Side-chain replacements in a minibinder against a Halopseudomonas antitoxin

The site on this target, the antitoxin of a type II RES/Xre toxin-antitoxin system from Halopseudomonas, posed a mixed chemical problem. Aromatic and aliphatic side chains lay among acidic and basic ones, so a binder had to cover a greasy surface while accommodating charges of both signs.

Target sequence: MTQRYIPTPPDSDIQRSGIISTAILTELGLGTSAQELHQAVESGLTWSTFQRLMNIVSHNKKQLSAILHIPPATLDRRAKGGRFSTEESDRIVRYAKVLIAAESLFEGDRAAAILWLETPAKALGGKRPSDLISTSVGTSAVLDFIGRIEHGIIT

Starting binder, 64 residues: SKEELLAMINVLAARNERKRGKKGHKQFFKSNMTYSEIEEAIEKTGFFTEEELEKIKKKIKELQ

Computed backbone of the complex, before any changes:
């Protein structure tokens, strides 16, 4: 039986903004660099990516339809072929980035992170963190909020 | 802000409940609580280490 060497992640990966953890992106079948993600979004993500996301977050199609603002009829069409639009793909990637940050906030407890993303927060004006991914400004606000929680007491 | 403090302590409580094998997430500390009520509750609930309690109390002082 042949053992494979598994290299230690480079220290510098943690310090780069935009790419902090790649496990969820890999599970989605996506590249991990900003250039790869941009190209994937421009080309349009696939139904396979959406199915993987449903499994990762344990959400059904209806739940993700609401979170991503992709109508159920549109999802049905994507399931039969074709690619998500650039705008739809960008929302999927924004959700993935927020999920990565939330999972880190909960020390790898994905279930707790998902529940937190769906829980209204007074600090966000009563909105759920997942409500804010509809815009890039809202996504930045959630990522900043997670950062403030992490650095306020936890670290 | 008070709402950000509540977000921080609710995250810590949930993480510490998870380490005990508990499942489920709730908001343990609510915005209608006064700072005095929050300070009392963080002691009583047992969710926090002594180090975490000191950091929370320090943050409460800074917000008052």
């Amino acid at each position: 039986m042949t053992q494979r060497y598994i290299p230690t992640p480079p220290d510098s990966d943690i310090q780069r903004s935009g790419i902090i953890s790649t496990a969820i992106l890999t599970e989605l079948g996506l590249g991990t660099s900003a250039q790869e993600l941009h190209q994937a979004v421009e080309s349009g993500l696939t139904w396979s990516t959406f199915q993987r996301l449903m499994n990762i977050v344990s959400h059904n199609k209806k739940q993700l339809s609401a979170i991503l603002h992709i109508p159920p009829a549109t999802l049905d069409r994507r399931a039969k072929g074709g690619r998500f639009s650039t705008e739809e793909s960008d929302r999927i990637v924004r959700y993935a980035k927020v999920l990565i940050a939330a999972e880190s906030l909960f020390e790898g407890d994905r279930a707790a992170a998902i529940l937190w993303l769906e829980t209204p927060a007074k600090a966000l004006g009563g909105k759920r963190p997942s409500d804010l991914i509809s815009t890039s400004v809202g996504t930045s606000a959630v990522l900043d909020f997670i950062g403030r929680i992490e650095h306020g007491i936890i670290t | 802000s008070k709402e950000e403090l509540l977000a921080m302590i609710n995250v810590l409580a949930a993480r510490n409940e998870r380490k005990r094998g508990k499942k489920g997430h709730k908001q343990f500390f609510k915005s209608n609580m006064t700072y005095s009520e929050i300070e009392e509750a963080i002691e009583k609930t047992g969710f926090f280490t002594e180090e975490e309690l000191e950091k929370i109390k320090k943050k409460i002082k800074e917000l008052q």

All structures and effects described here were computed, and none was confirmed by experiment. Each mutant was made from the best design so far, called the template.

1. Met8Ile replaced a methionine in the binder's first helix that lay against target Ile149, Gly152 and Ile153. Relative to the template, it made a far better predicted binder. Ile8 touched the same residues, while binder Arg15 reached target Ile153 and binder Lys59 gained a hydrogen bond to the backbone of target Gly152. The stiffer, branched side chain may have settled the helix more snugly on this patch. The mutant became the template.

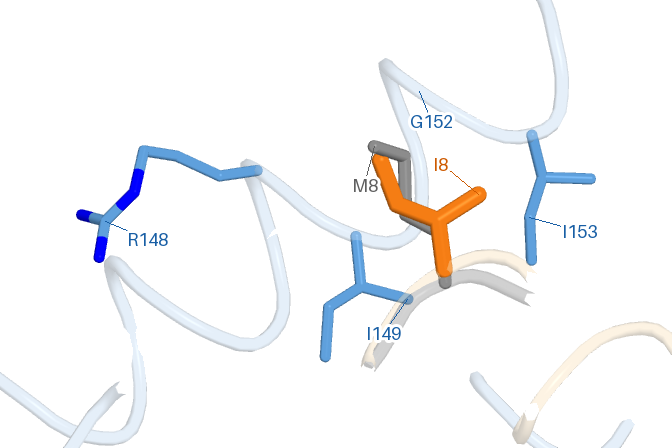
Met8Ile, with the old side chain gray, the new one orange, and target Arg148, Ile149, Gly152 and Ile153 blue. The close-ups each come from a single predicted structure, whose polar contacts are dashed; the discussion ignores those that don't recur across predictions.

2. Ala14Asp/Arg15Glu changed an alanine that grazed target Phe106 and an arginine that touched target Phe106 and Ile153, hydrogen-bonded to the Leu105 backbone and formed a salt bridge with Glu107. The mutant was predicted to engage the target far less strongly than the template did. No reliable bound arrangement emerged. Repulsion between the new carboxylates and target Glu107 was plausible, though the two replacements could not be judged separately.

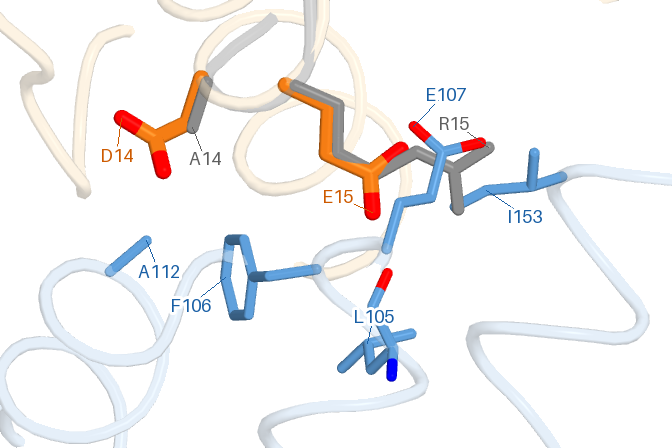
Ala14Asp/Arg15Glu laid onto the template's pose, near target Leu105, Phe106 and Glu107.

3. Ala7Ile enlarged a first-helix residue that rested on target Phe145 and Ile149. Predicted binding after the replacement: greatly reduced. The binder could not be placed with confidence, which suggested that the helix sat too close to the target here to admit a bulkier group.

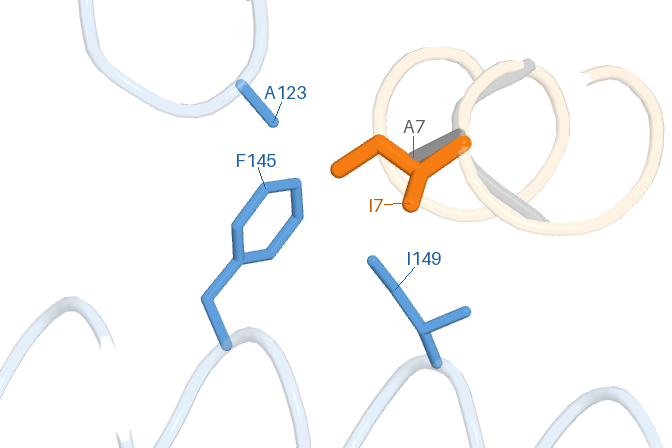
Ala7Ile laid onto the template's pose, with target Ala123, Phe145 and Ile149.

4. Val11Leu/Arg18Asn altered a valine nestled among target Leu105, Phe106, Ile149 and Ile153, and an arginine paired with target Asp109. Together they made a far poorer predicted binder than the template. No trustworthy complex was obtained. Leucine may have fitted the valine's niche badly, and the short, neutral asparagine could not form a salt bridge; either might have been responsible.

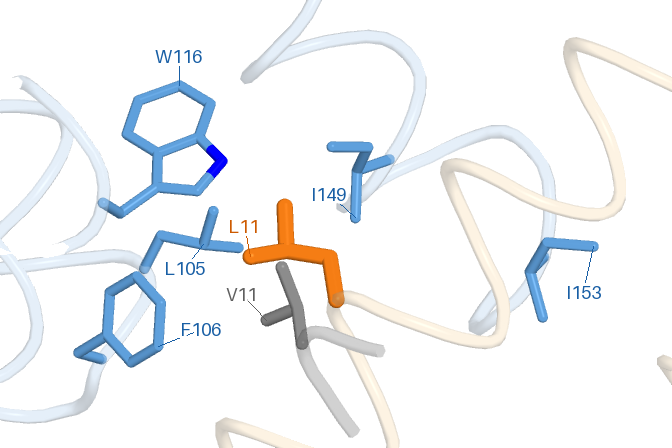
Val11Leu among target Leu105, Phe106, Trp116, Ile149 and Ile153.

5. Glu4Asp/His25Phe shortened a first-helix acid paired with target Arg148 and replaced a loop histidine that had no steady target contact. The modelled mutant engaged the target more strongly than the template did. Asp4 kept the salt bridge, and Phe25 settled against target Phe106, Leu115, Trp116 and Thr119. Binder Arg18 also reached target Ala112, while binder Gln27 lost its hydrogen bond to the backbone of target Pro120. Burial of the phenyl ring seemed the likeliest explanation, but neither replacement was tested alone. Both were carried forward in the new template.

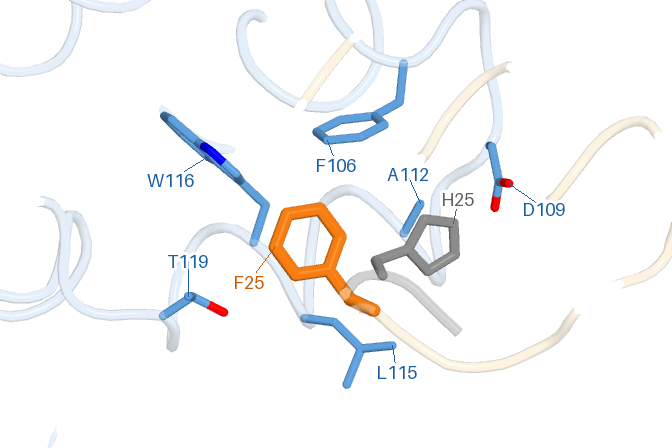
His25Phe beside target Phe106, Leu115, Trp116 and Thr119.

6. Ala14Leu extended the side chain that only brushed target Phe106. Computed binding after the replacement: reduced. Leu14 touched target Phe106 and Ala112, and binder Val11 reached target Trp116. However, binder Phe25, Ile8 and Asp4 lost their packing against target Phe106, Ile153 and Arg148, respectively. The leucine apparently made its contacts at the expense of existing ones.

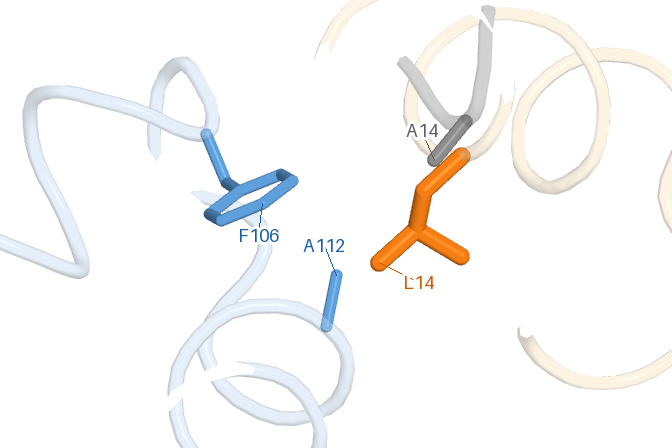
Ala14Leu with target Phe106 and Ala112.

7. Glu3Arg/Ala7Gly reversed a charge lying against target Lys122 and Ala123 and removed the methyl group resting on target Phe145 and Ile149. Relative to the template, the pair made a far poorer binder in the prediction. Arg3 kept only target Ala123, Gly7 scarcely reached the alanine's partners, and binder Ile8 lost target Ile153, although binder Val11 and Lys55 gained it. Repulsion from target Lys122, an unfilled space and glycine's weak helix preference were all possible causes.

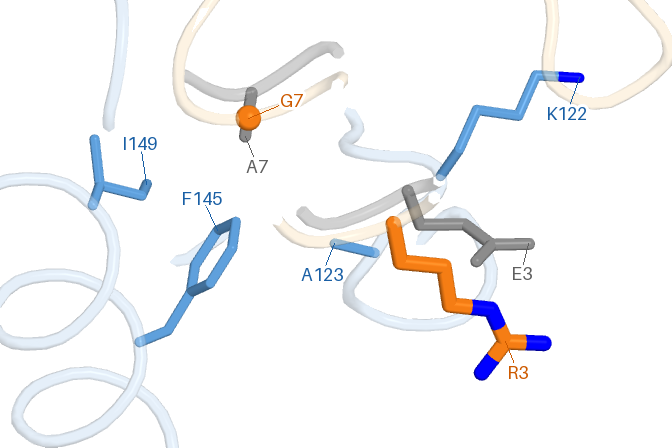
Glu3Arg/Ala7Gly with target Lys122, Ala123, Phe145 and Ile149.

8. Val11Ser/Arg15Ile replaced the valine seated on target Leu105, Phe106 and Ile149 and the arginine bonded to target Glu107 and the Leu105 backbone. This mutant was expected to bind far less strongly than the template. It had no dependable placement on the target. Serine offered less nonpolar surface and isoleucine could make neither of the arginine's polar bonds, so both may have contributed.

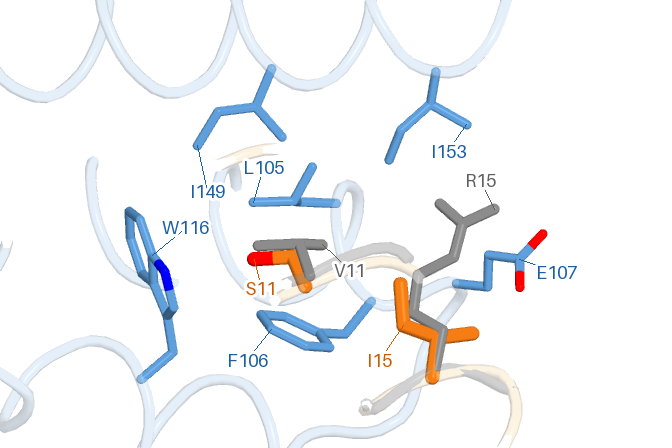
Val11Ser/Arg15Ile laid onto the template's pose, with target Leu105, Phe106, Glu107 and Ile149.

9. Lys59Tyr changed a third-helix lysine that hydrogen-bonded to target Thr155 and the backbone of target Gly152. Predicted binding after the replacement: weakened. Tyr59 made no lasting contact with the target. A flexible chain with an amine tip probably reached these oxygens more readily than a rigid phenol could.

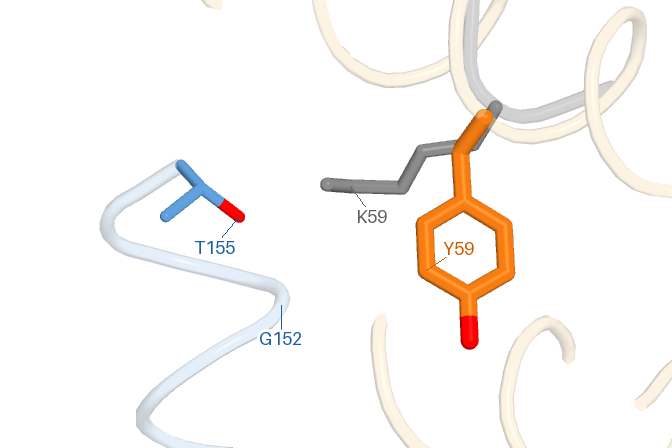
Lys59Tyr with target Gly152 and Thr155.

10. Lys55Gln neutralized another third-helix lysine, which touched target Thr155 and donated a hydrogen bond to the backbone of target Ile154. It made a poorer modelled binder than the template. Gln55 still touched Thr155 but lacked the hydrogen bond. Lysine's reach, or its positive charge near the end of the target chain, may have mattered.

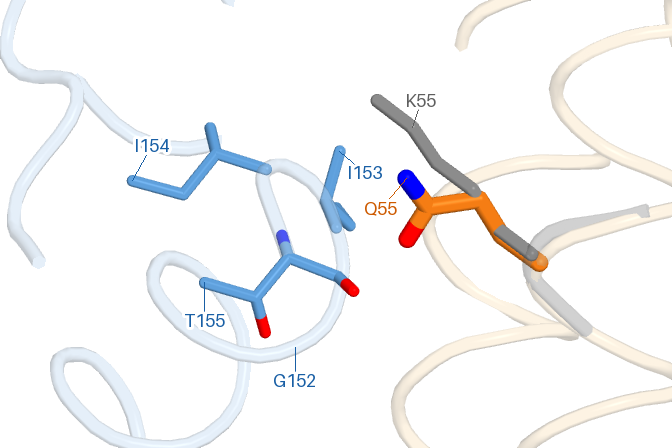
Lys55Gln near target Ile154 and Thr155.

11. Arg18Leu replaced the arginine that touched target Ala112 and formed a salt bridge with target Asp109. The mutant was computed to engage the target far less strongly than the template did. Leu18 lay against Asp109 with no charge to offer it. Binder Ile8 and Leu12 lost target Ile153, while binder Ser1 and Asp4 picked up contacts at the target's C-terminus. The salt bridge had probably helped hold the first helix in position.

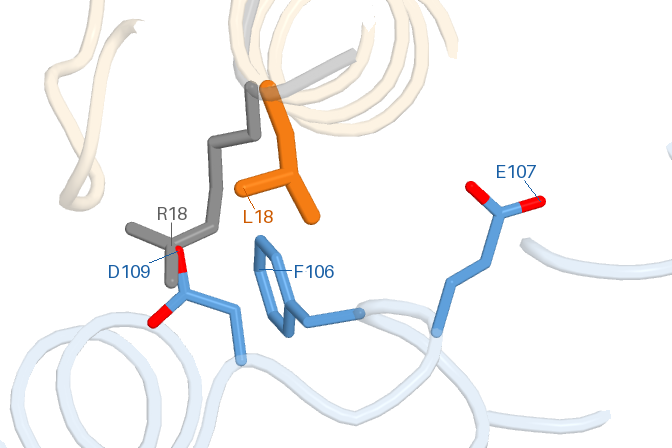
Arg18Leu, with the template laid onto the mutant's pose, near target Phe106, Glu107 and Asp109.

12. Glu3Gln/Asp4Ala removed two acids, one lying on target Lys122 and Ala123 and the other paired with target Arg148. Expected binding after the replacements: sharply reduced. The bound geometry was too uncertain to interpret. Negative charge facing this basic edge appeared useful, although the share of each position remained unknown.

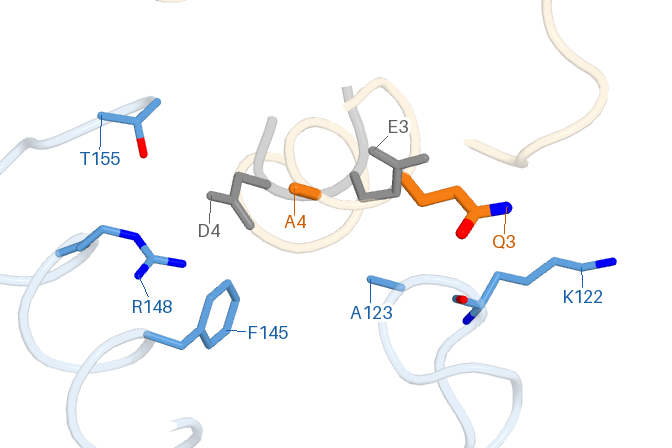
Glu3Gln/Asp4Ala with target Lys122, Ala123 and Arg148.

13. Gln27Ile changed a loop residue that leaned on target Thr119. Relative to the template, it made a roughly equivalent predicted binder. Ile27 kept that contact, which suggested that the amide was dispensable. The template was retained.

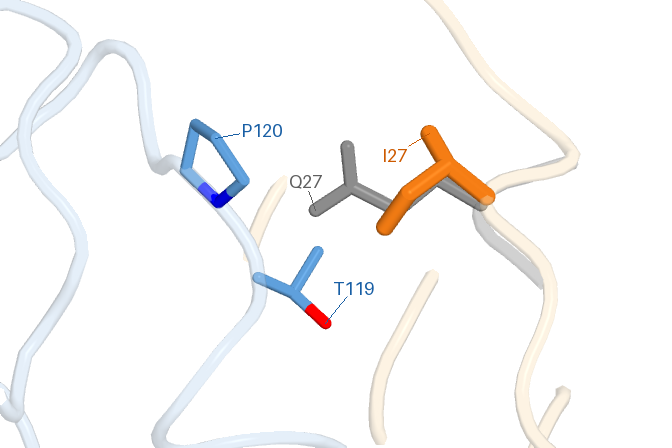
Gln27Ile beside target Thr119 and Pro120.

14. Arg15Glu, now alone, reversed the charge of the residue that spanned target Phe106 and Ile153 and bonded to Glu107 and the Leu105 backbone. The mutant was predicted to engage the target far less strongly than the template did. No credible binding mode was found. Glutamate presumably faced a like charge at target Glu107 and could not donate the backbone hydrogen bond. This agreed with mutants 2 and 8, which also lacked the arginine.

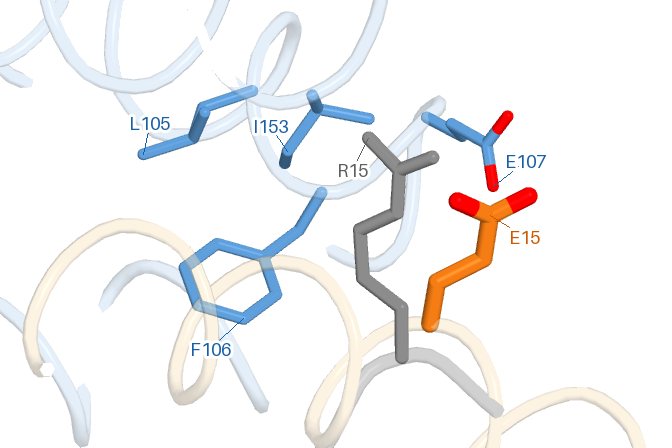
Arg15Glu laid onto the template's pose, with target Leu105, Phe106, Glu107 and Ile153.

15. Gln27Lys put a positive charge at the loop position touching target Thr119. Modelled binding after the replacement: essentially unchanged. Lys27 kept Thr119 and hydrogen-bonded to the backbone of target Pro120, while losses elsewhere included the salt bridge from binder Lys19 to target Glu107. These shifts may have cancelled, or the position may simply have mattered little. The replacement was not kept.

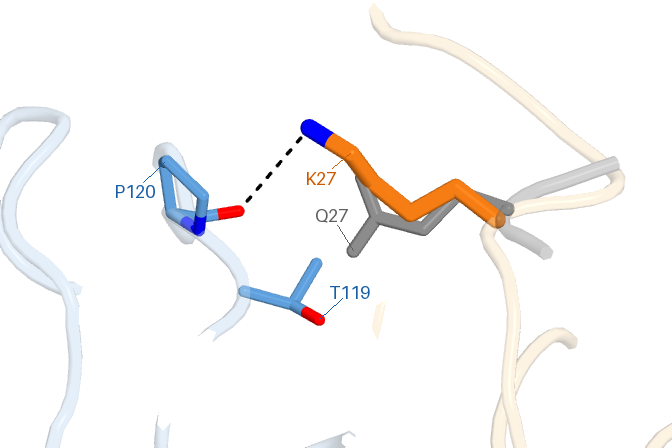
Gln27Lys beside target Thr119 and Pro120.

16. Arg18Lys exchanged the base that contacted target Asp109 and Ala112 for a shorter one. It made a predicted binder about equal to the template. Lys18 lost Ala112 but preserved the salt bridge to Asp109, and a few contacts shifted elsewhere. Set beside the leucine and asparagine mutants, this pointed to positive charge as the important property here. The template kept its arginine.

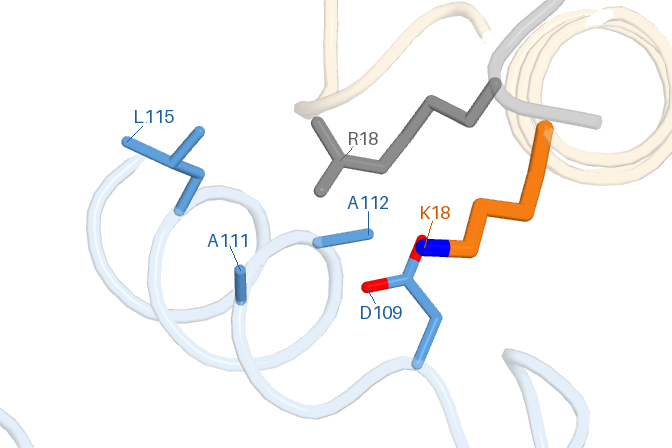
Arg18Lys with target Asp109, Ala111, Ala112 and Leu115.

17. Ala7Trp replaced the alanine facing target Phe145 and Ile149 with an aromatic residue. The computed mutant engaged the target far less strongly than the template did. Trp7 touched target Trp116, Ala121, Ala123, Leu124 and Phe145, but the binder shifted, its Asp4 losing the salt bridge to target Arg148 and its Ile8 leaving target Gly152. The indole apparently found room only by displacing the helix, and its new contacts did not compensate.

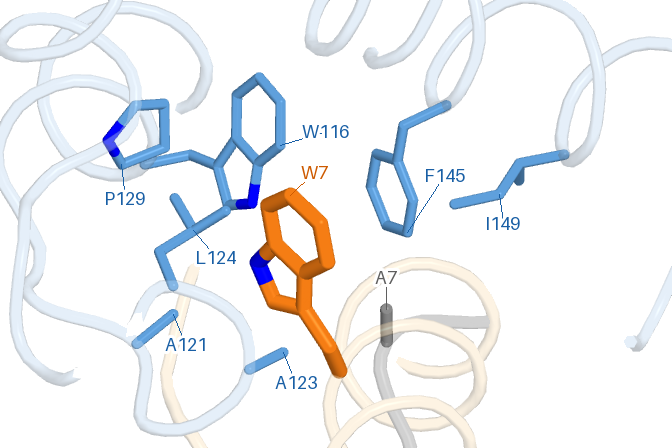
Ala7Trp among target Trp116, Ala121, Ala123, Leu124 and Phe145.

The best design was mutant 5, carrying Glu4Asp/Met8Ile/His25Phe. It had a confidently modelled interface and was predicted to bind far better than the starting design.

Final binder sequence: SKEDLLAIINVLAARNERKRGKKGFKQFFKSNMTYSEIEEAIEKTGFFTEEELEKIKKKIKELQ

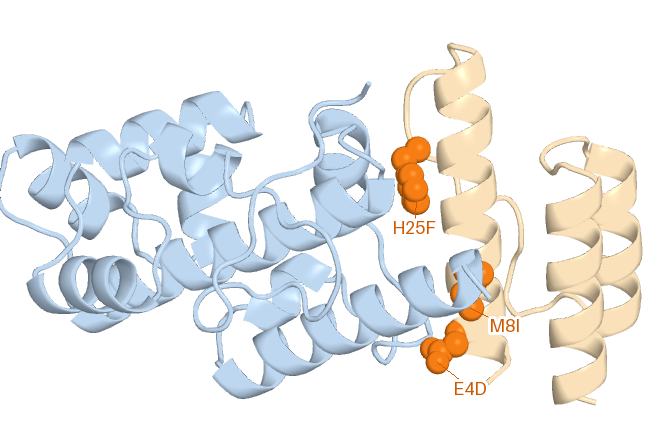
The final complex, with the target pale blue, the binder pale orange and the side chains that differ from the start as orange spheres.

The predictions favored a binder whose first helix fitted closely against the target's nonpolar patch: alanine at position 7 on target Phe145 and Ile149, isoleucine at 8 on target Ile149, Gly152 and Ile153, and valine at 11 on target Leu105 and Phe106, although that valine was never replaced alone. A loop phenylalanine at 25, introduced together with Asp4, extended the cover to target Leu115 and Trp116.

Around this core they favored complementary polar groups: arginine at 15 for target Glu107 and the Leu105 backbone, arginine or lysine at 18 for target Asp109, acids at 3 and 4 facing target Lys122 and Arg148, and lysines at 55 and 59 for the target's C-terminal residues. Position 27 accepted glutamine, isoleucine or lysine. The predictions argued against removing or reversing the charges at those positions, against added bulk at 7 or 14, and possibly against glycine at 7. Larger side chains that gained contacts while disturbing the existing fit lowered the predicted binding.